# Tuning a minibinder against the CHROMATIN REMODELING 5 chromo domain

Target, the chromo domain of Arabidopsis thaliana CHROMATIN REMODELING 5: DVIEKVLWHQLKGMGEDVQTNNKSTVPVLVSQLFDTEPDWNEMEFLIKWKGQSHLHCQWKTLSDLQNLSGFKKVLNYTKK

Starting design, a 73-residue minibinder: SRRERVREAVRRRLEFLARVAAGSGRERLLEALREVRAEVEAARSERLLREYLAMLRRTFPRAVRRFEALERQ

This is the structural model for those sequences.
Amino acid sequence: DVIEKVLWHQLKGMGEDVQTNNKSTVPVLVSQLFDTEPDWNEMEFLIKWKGQSHLHCQWKTLSDLQNLSGFKKVLNYTKK
Amino acid sequence: SRRERVREAVRRRLEFLARVAAGSGRERLLEALREVRAEVEAARSERLLREYLAMLRRTFPRAVRRFEALERQ
């Protein structure tokens, strides 16, 4: 698998219905109160694969991606 | 036709997703949604269009469920 580009990011586990669709019990997240960078190890990334249409995009973690061709694109996504 | 009804269903979800992304300033996601839209408009079969519908439900489950609940109201 070859990484073409990163489409978006989200917290790990945000795709699970039960835990995320209930009333939020988490108070204000510290990152929302301060201007800090995300903890990228807690994120998953929506990956567009080289040679495949967007139909095949997937949420992947840094651990999933770190040894794949094109990982530099994930690193570039995390920089501003 | 059934194919075109499915295409419209996918199109409406993409439009909803684009509005949510635009409202939060997520330009990279907006660009990706435009590219998905182009693929959907070029799709020639109902089967492929249903695969895109499933992909949107899998990839953005909270947003798509919200849209589908609103559509039923």
């Amino acid at each position: 698998d070859v990484i073409e580009k990163v489409l978006w990011h989200q917290l790990k586990g945000m795709g699970e219905d039960v835990q995320t669709n209930n009333k939020s019990t988490v108070p204000v997240l510290v990152s929302q109160l301060f201007d800090t960078e995300p903890d990228w190890n807690e994120m998953e990334f929506l990956i567009k694969w080289k040679g495949q249409s967007h139909l095949h995009c997937q949420w992947k973690t840094l651990s999933d991606l770190q040894n794949l061709s094109g990982f530099k694109k994930v690193l570039n996504y995390t920089k501003k | 036709s059934r194919r075109e009804r499915v295409r419209e269903a996918v199109r409406r979800r993409l439009e909803f997703l684009a509005r949510v992304a635009a409202g939060s300033g997520r330009e990279r996601l907006l660009e990706a949604l435009r590219e998905v839209r182009a693929e959907v408009e070029a799709a020639r079969s109902e089967r492929l269009l249903r695969e895109y519908l499933a992909m949107l439900r899998r990839t953005f489950p909270r947003a798509v469920r919200r849209f589908e609940a609103l559509e039923r109201q």

The binder's second helix lies along target Lys5, Leu7, Trp8, His54 and Tyr77. Its third helix covers target Leu46, Leu55 and Trp59, and its fourth reaches the target loop carrying Met14 and Asp17. All structures and outcomes here are computed, and none is confirmed by experiment.

## 1. Val36His and Phe60Asn

Binder Val36 rests against target His54, and binder Phe60 against target Leu46. Mutating both brings a large predicted loss. The mutant has no reliable placement, but either polar replacement may spoil a hydrophobic contact.

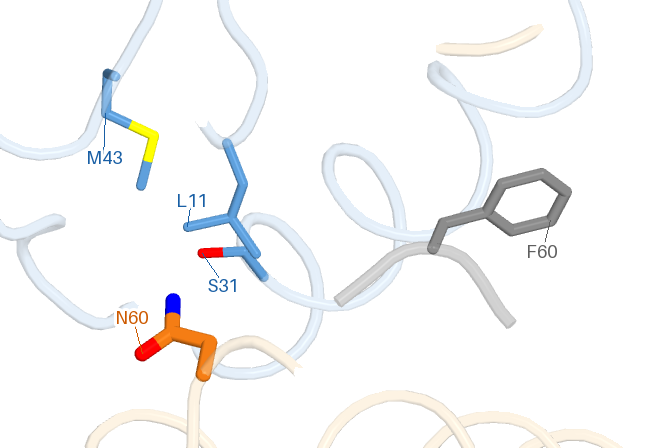
Phe60Asn near target Leu11, Ser31 and Met43, with the old side chain overlaid in gray, the new one orange and target residues blue. The close-ups each come from a single predicted structure, whose polar contacts are dashed; the discussion ignores those that don't recur across predictions.

## 2. Glu39Asn

In the binder's second helix, Glu39 touches target Ser53 and hydrogen-bonds to both the backbone and side chain of target His54. The mutant is a poorer predicted binder, and its position is uncertain. Shorter and uncharged, asparagine probably cannot maintain those bonds.

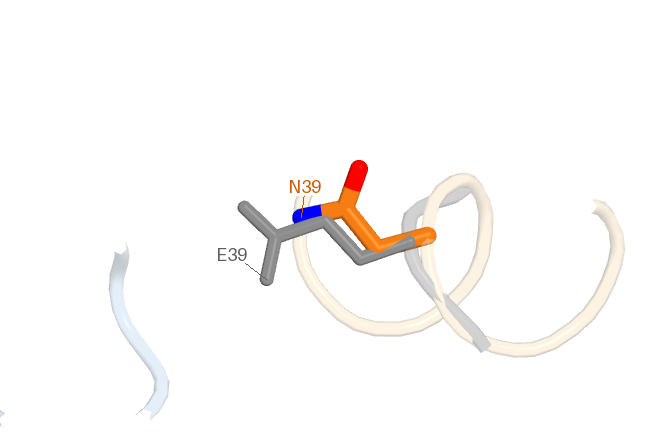
Glu39Asn, with the old binder overlaid on the new pose and no target residue near enough to draw.

## 3. Ala32Phe, Met55Phe and Thr59Val

Binder Ala32 meets target Leu7, binder Met55 meets target Leu55, and binder Thr59 meets target Leu46 and Trp59. Together the mutations give a predicted loss. No dependable complex emerges. The added rings may crowd the interface, though no single mutation can be blamed.

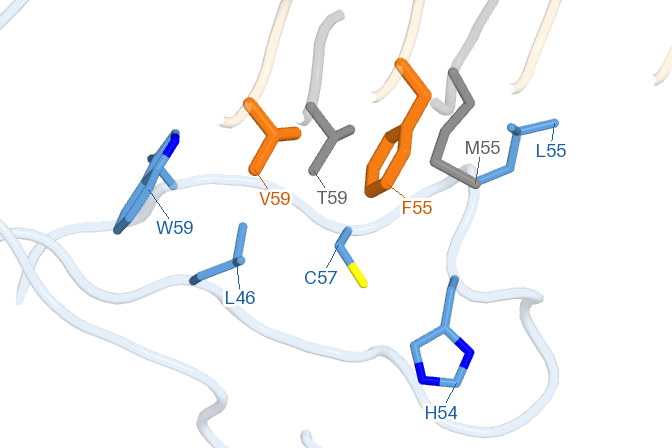
Met55Phe and Thr59Val with target Leu46, His54, Leu55, Cys57 and Trp59.

## 4. Tyr52Asn

Tyr52, on the binder's third helix, leans against target Leu55. This mutation alone makes a far poorer predicted binder, with no settled placement. A small amide likely cannot replace the broad surface the ring offers that leucine.

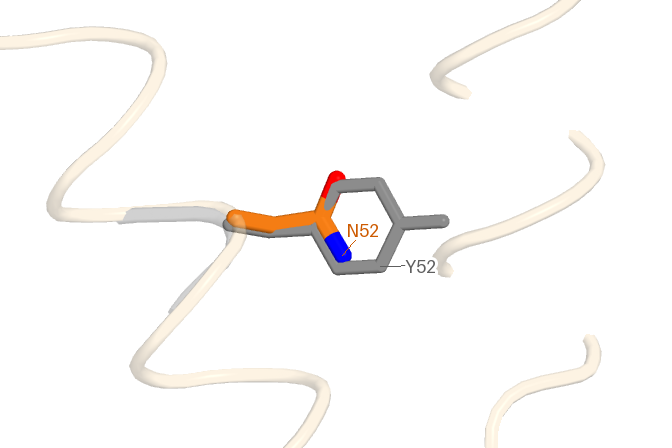
Tyr52Asn, with the old binder superimposed and no target residue within drawing range.

## 5. Arg28Gln and Thr59Asn

Binder Arg28 touches target Leu7 and Tyr77, close to the like charge of target Lys80. Binder Thr59 sits against target Leu46 and bonds through its backbone to target Trp59. Predicted binding is essentially unchanged, so the starting design remains the running best.

Gln28 hydrogen-bonds to target Lys80, while Asn59 gives up target Leu46 and bonds to the backbone of target Cys57. Relief of charge repulsion may offset lost hydrophobic contact.

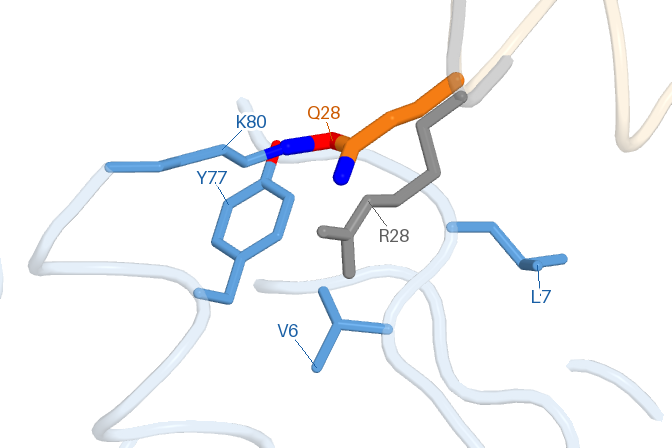
Arg28Gln with target Val6, Leu7, Tyr77 and Lys80.

## 6. Thr59Met

Binder Thr59, facing the target's strand residues Leu46 and Trp59, now changes alone. The result is a predicted loss, with contacts too uncertain to read. Methionine is more hydrophobic than threonine, which suggests that shape also matters here.

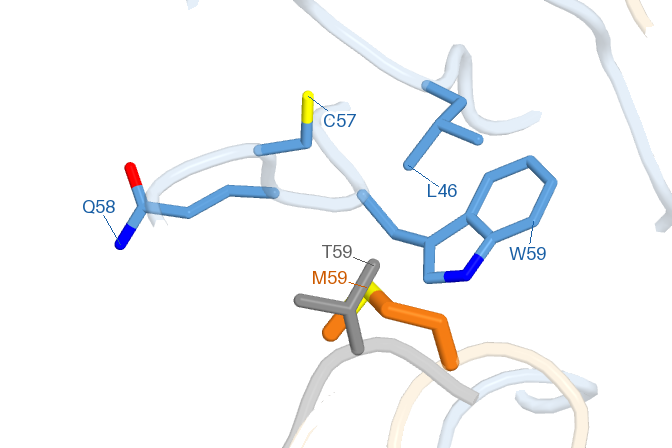
Thr59Met with target Leu46, Cys57, Gln58 and Trp59.

## 7. Ala22Gly, Arg28Gln and Thr59Leu

Ala22, in a binder loop, has no lasting target contact. Binder Arg28 lies near target Lys80, and binder Thr59 against target Leu46 and Trp59. The mutant shows a large predicted gain and becomes the running best.

The binder shifts, and Gly22 forms a backbone-to-backbone hydrogen bond with target Leu29. Gln28 bonds to the backbone of target Val6. Leu59 nestles against target Leu46 and Cys57, keeping the backbone bond to Trp59. Binder Arg58 also gains a bond to the backbone of target Cys57. Loop flexibility, reduced repulsion and a better hydrophobic fit may all contribute.

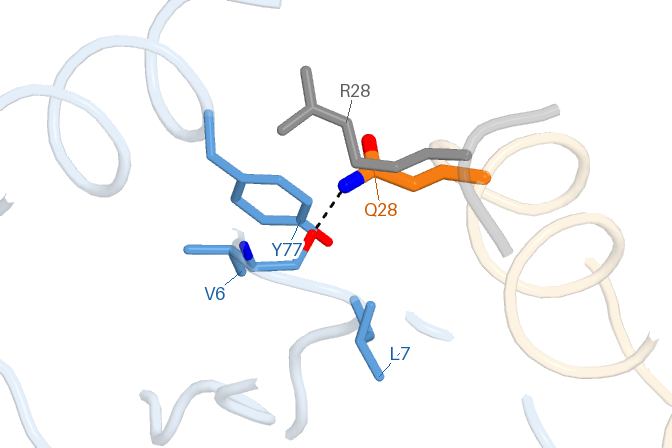
Arg28Gln with target Val6, Leu7 and Tyr77.

## 8. Gln28Ile and Leu59Trp

Binder Gln28 bonds to the backbone of target Val6, and binder Leu59 fits against target Leu46 and Cys57. Replacing them causes a large predicted loss.

Ile28 touches target Leu7 and Tyr77 but has no side-chain group for hydrogen bonding. The new tryptophan spreads over target Leu46 and Cys57 through Trp59, without the former backbone bond. As the binder shifts, its Arg58 loses its bonds to the target backbone and its Phe60 leaves target Leu46. The indole may be too bulky.

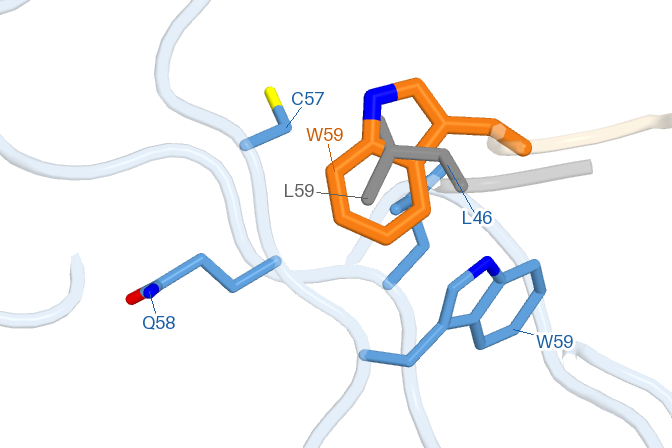
Leu59Trp with target Leu46, Cys57, Gln58 and Trp59.

## 9. Glu51Gln

Glu51, on the binder's third helix, touches target Leu55. The mutation yields a slight predicted gain and is carried forward.

Gln51 keeps that contact, while binder Gln28 loses its bond to target Val6. The contacts do not explain the gain, though a neutral amide may suit a leucine neighbor better.

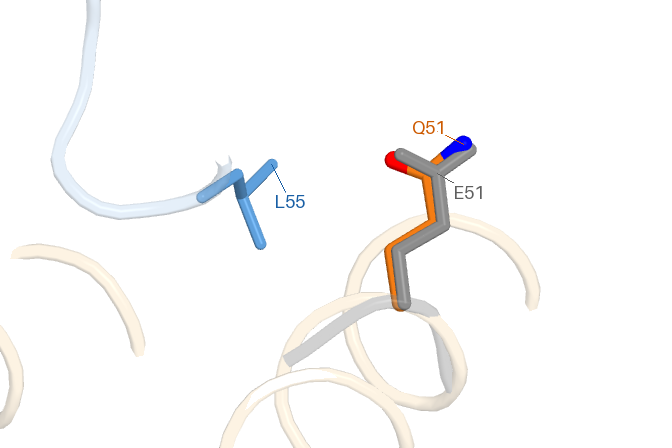
Glu51Gln beside target Leu55.

## 10. Gly25His and Leu70Glu

Neither Gly25, in a binder loop, nor Leu70, in its fourth helix, consistently touches the target. This mutant is a better predicted binder and takes over as the running best.

His25 contacts target Trp8, His9, Tyr77 and Lys80, and bonds to the backbone of Tyr77. Binder Arg62 gains a salt bridge to target Asp17. Glu70 stays off the interface, so histidine filling an aromatic patch is the likelier cause, though it is not tested alone.

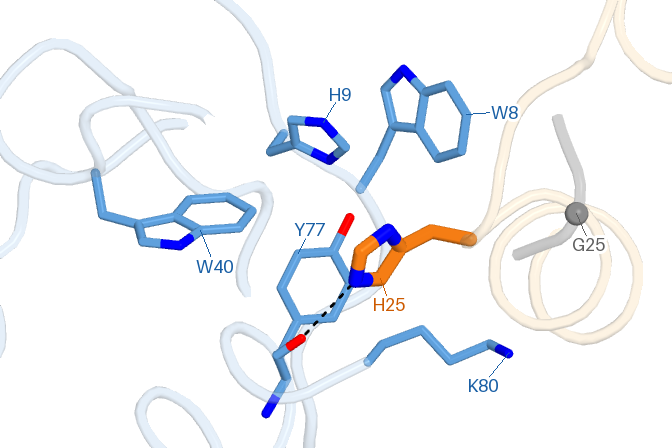
Gly25His with target Trp8, His9, Trp40, Tyr77 and Lys80, the old binder overlaid.

## 11. His25Trp, Gln28Phe and Gln51Met

Binder His25 occupies that patch, and binder Gln51 touches target Leu55. In the running best, Gln28 again bonds to target Val6. A large predicted loss follows these mutations, and the binder cannot be placed reliably. The larger rings may crowd target Tyr77 and sacrifice hydrogen bonds.

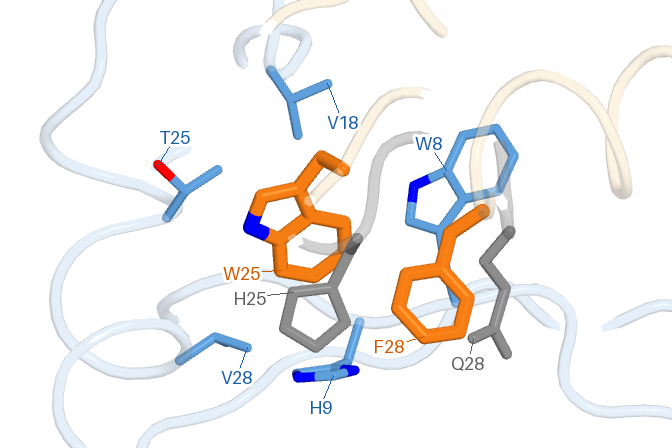
His25Trp and Gln28Phe with target Trp8, His9, Val18, Thr25 and Val28, the old binder overlaid.

## 12. Arg26Tyr, Ala32Met and Ala63Asn

Binder Arg26 grazes target Trp8, binder Ala32 meets target Leu7, and binder Ala63 has no stable partner. The combination is a poorer predicted binder.

Tyr26 stays peripheral, Met32 reaches target Leu7 and His54, and Asn63 bonds to the backbone of target Val28. The binder shifts, and its Glu39 loses packing and a backbone bond at target His54, which may outweigh the new contacts.

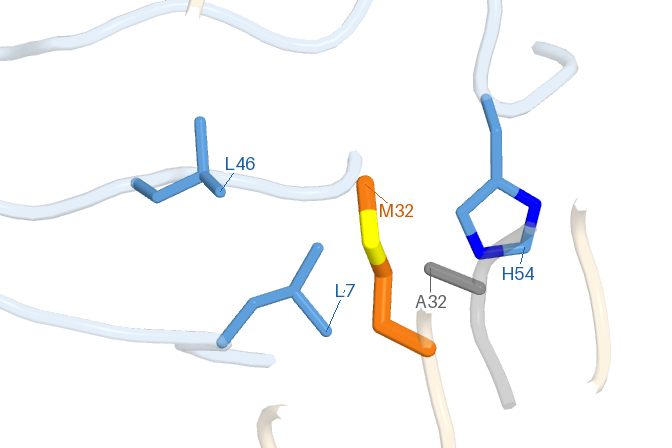
Ala32Met with target Leu7, Leu46 and His54.

## 13. Ser24Trp and Arg26Val

Binder Ser24 and Arg26 only brush target Lys80 and Trp8, respectively. The predicted loss is large, leaving no trustworthy contacts. Tryptophan may distort the binder's loop, or valine may weaken the start of its second helix.

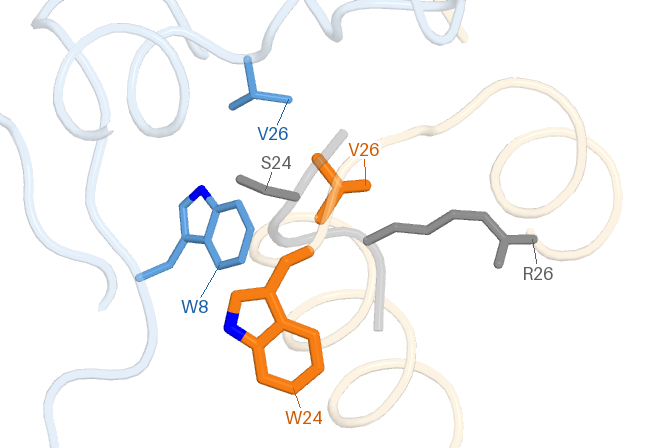
Ser24Trp and Arg26Val with target Trp8 and Val26, the old binder overlaid.

## 14. Met55Phe

Binder Met55 lies against target His54 and Leu55. On its own, this mutation produces a predicted loss.

Phe55 keeps both partners, and binder Val20 and Ala21 gain backbone bonds to target Val30 and Leu29. However, binder Arg58 and Arg62 lose bonds to target Cys57 and Met14, and binder Phe60 leaves target Leu46. The rigid ring probably disturbs how its neighbors sit.

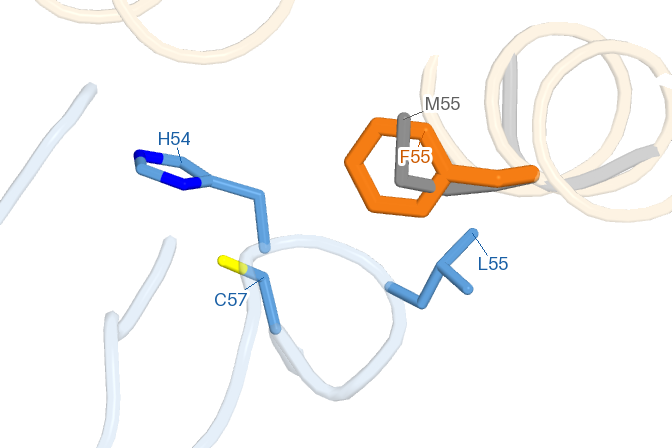
Met55Phe with target His54, Leu55 and Cys57.

## The resulting design

Mutant 10 is the best overall, a far better predicted binder than the start. It carries Ala22Gly, Gly25His, Arg28Gln, Glu51Gln, Thr59Leu and Leu70Glu.

Final sequence: SRRERVREAVRRRLEFLARVAGGSHREQLLEALREVRAEVEAARSERLLRQYLAMLRRLFPRAVRRFEAEERQ

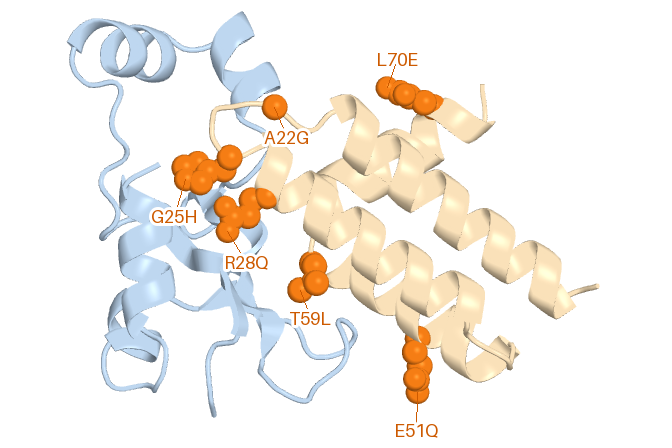
The final complex, with the target pale blue, the binder pale orange and mutated side chains as orange spheres.

## What this target wants

Around target His54 and Leu55, the predictions favor a binder with a hydrogen-bonding glutamate at 39, an aromatic tyrosine at 52, a flexible methionine at 55 and, slightly, a neutral glutamine at 51.

Evidence from combined mutations is less direct. It favors binder Val36 against target His54, and hydrophobic Leu59 and Phe60 over target Leu46. It also favors Gly22 in the binder loop, with His25 and Gln28 bonding to the target backbone.

The predictions disfavor asparagine at binder positions 39 and 52, phenylalanine at 55 and methionine at 59. More tentatively, they disfavor bulky hydrophobic replacements at 24, 25, 28 and 32, and tryptophan at 59. Added contacts appear to help little when they displace existing ones.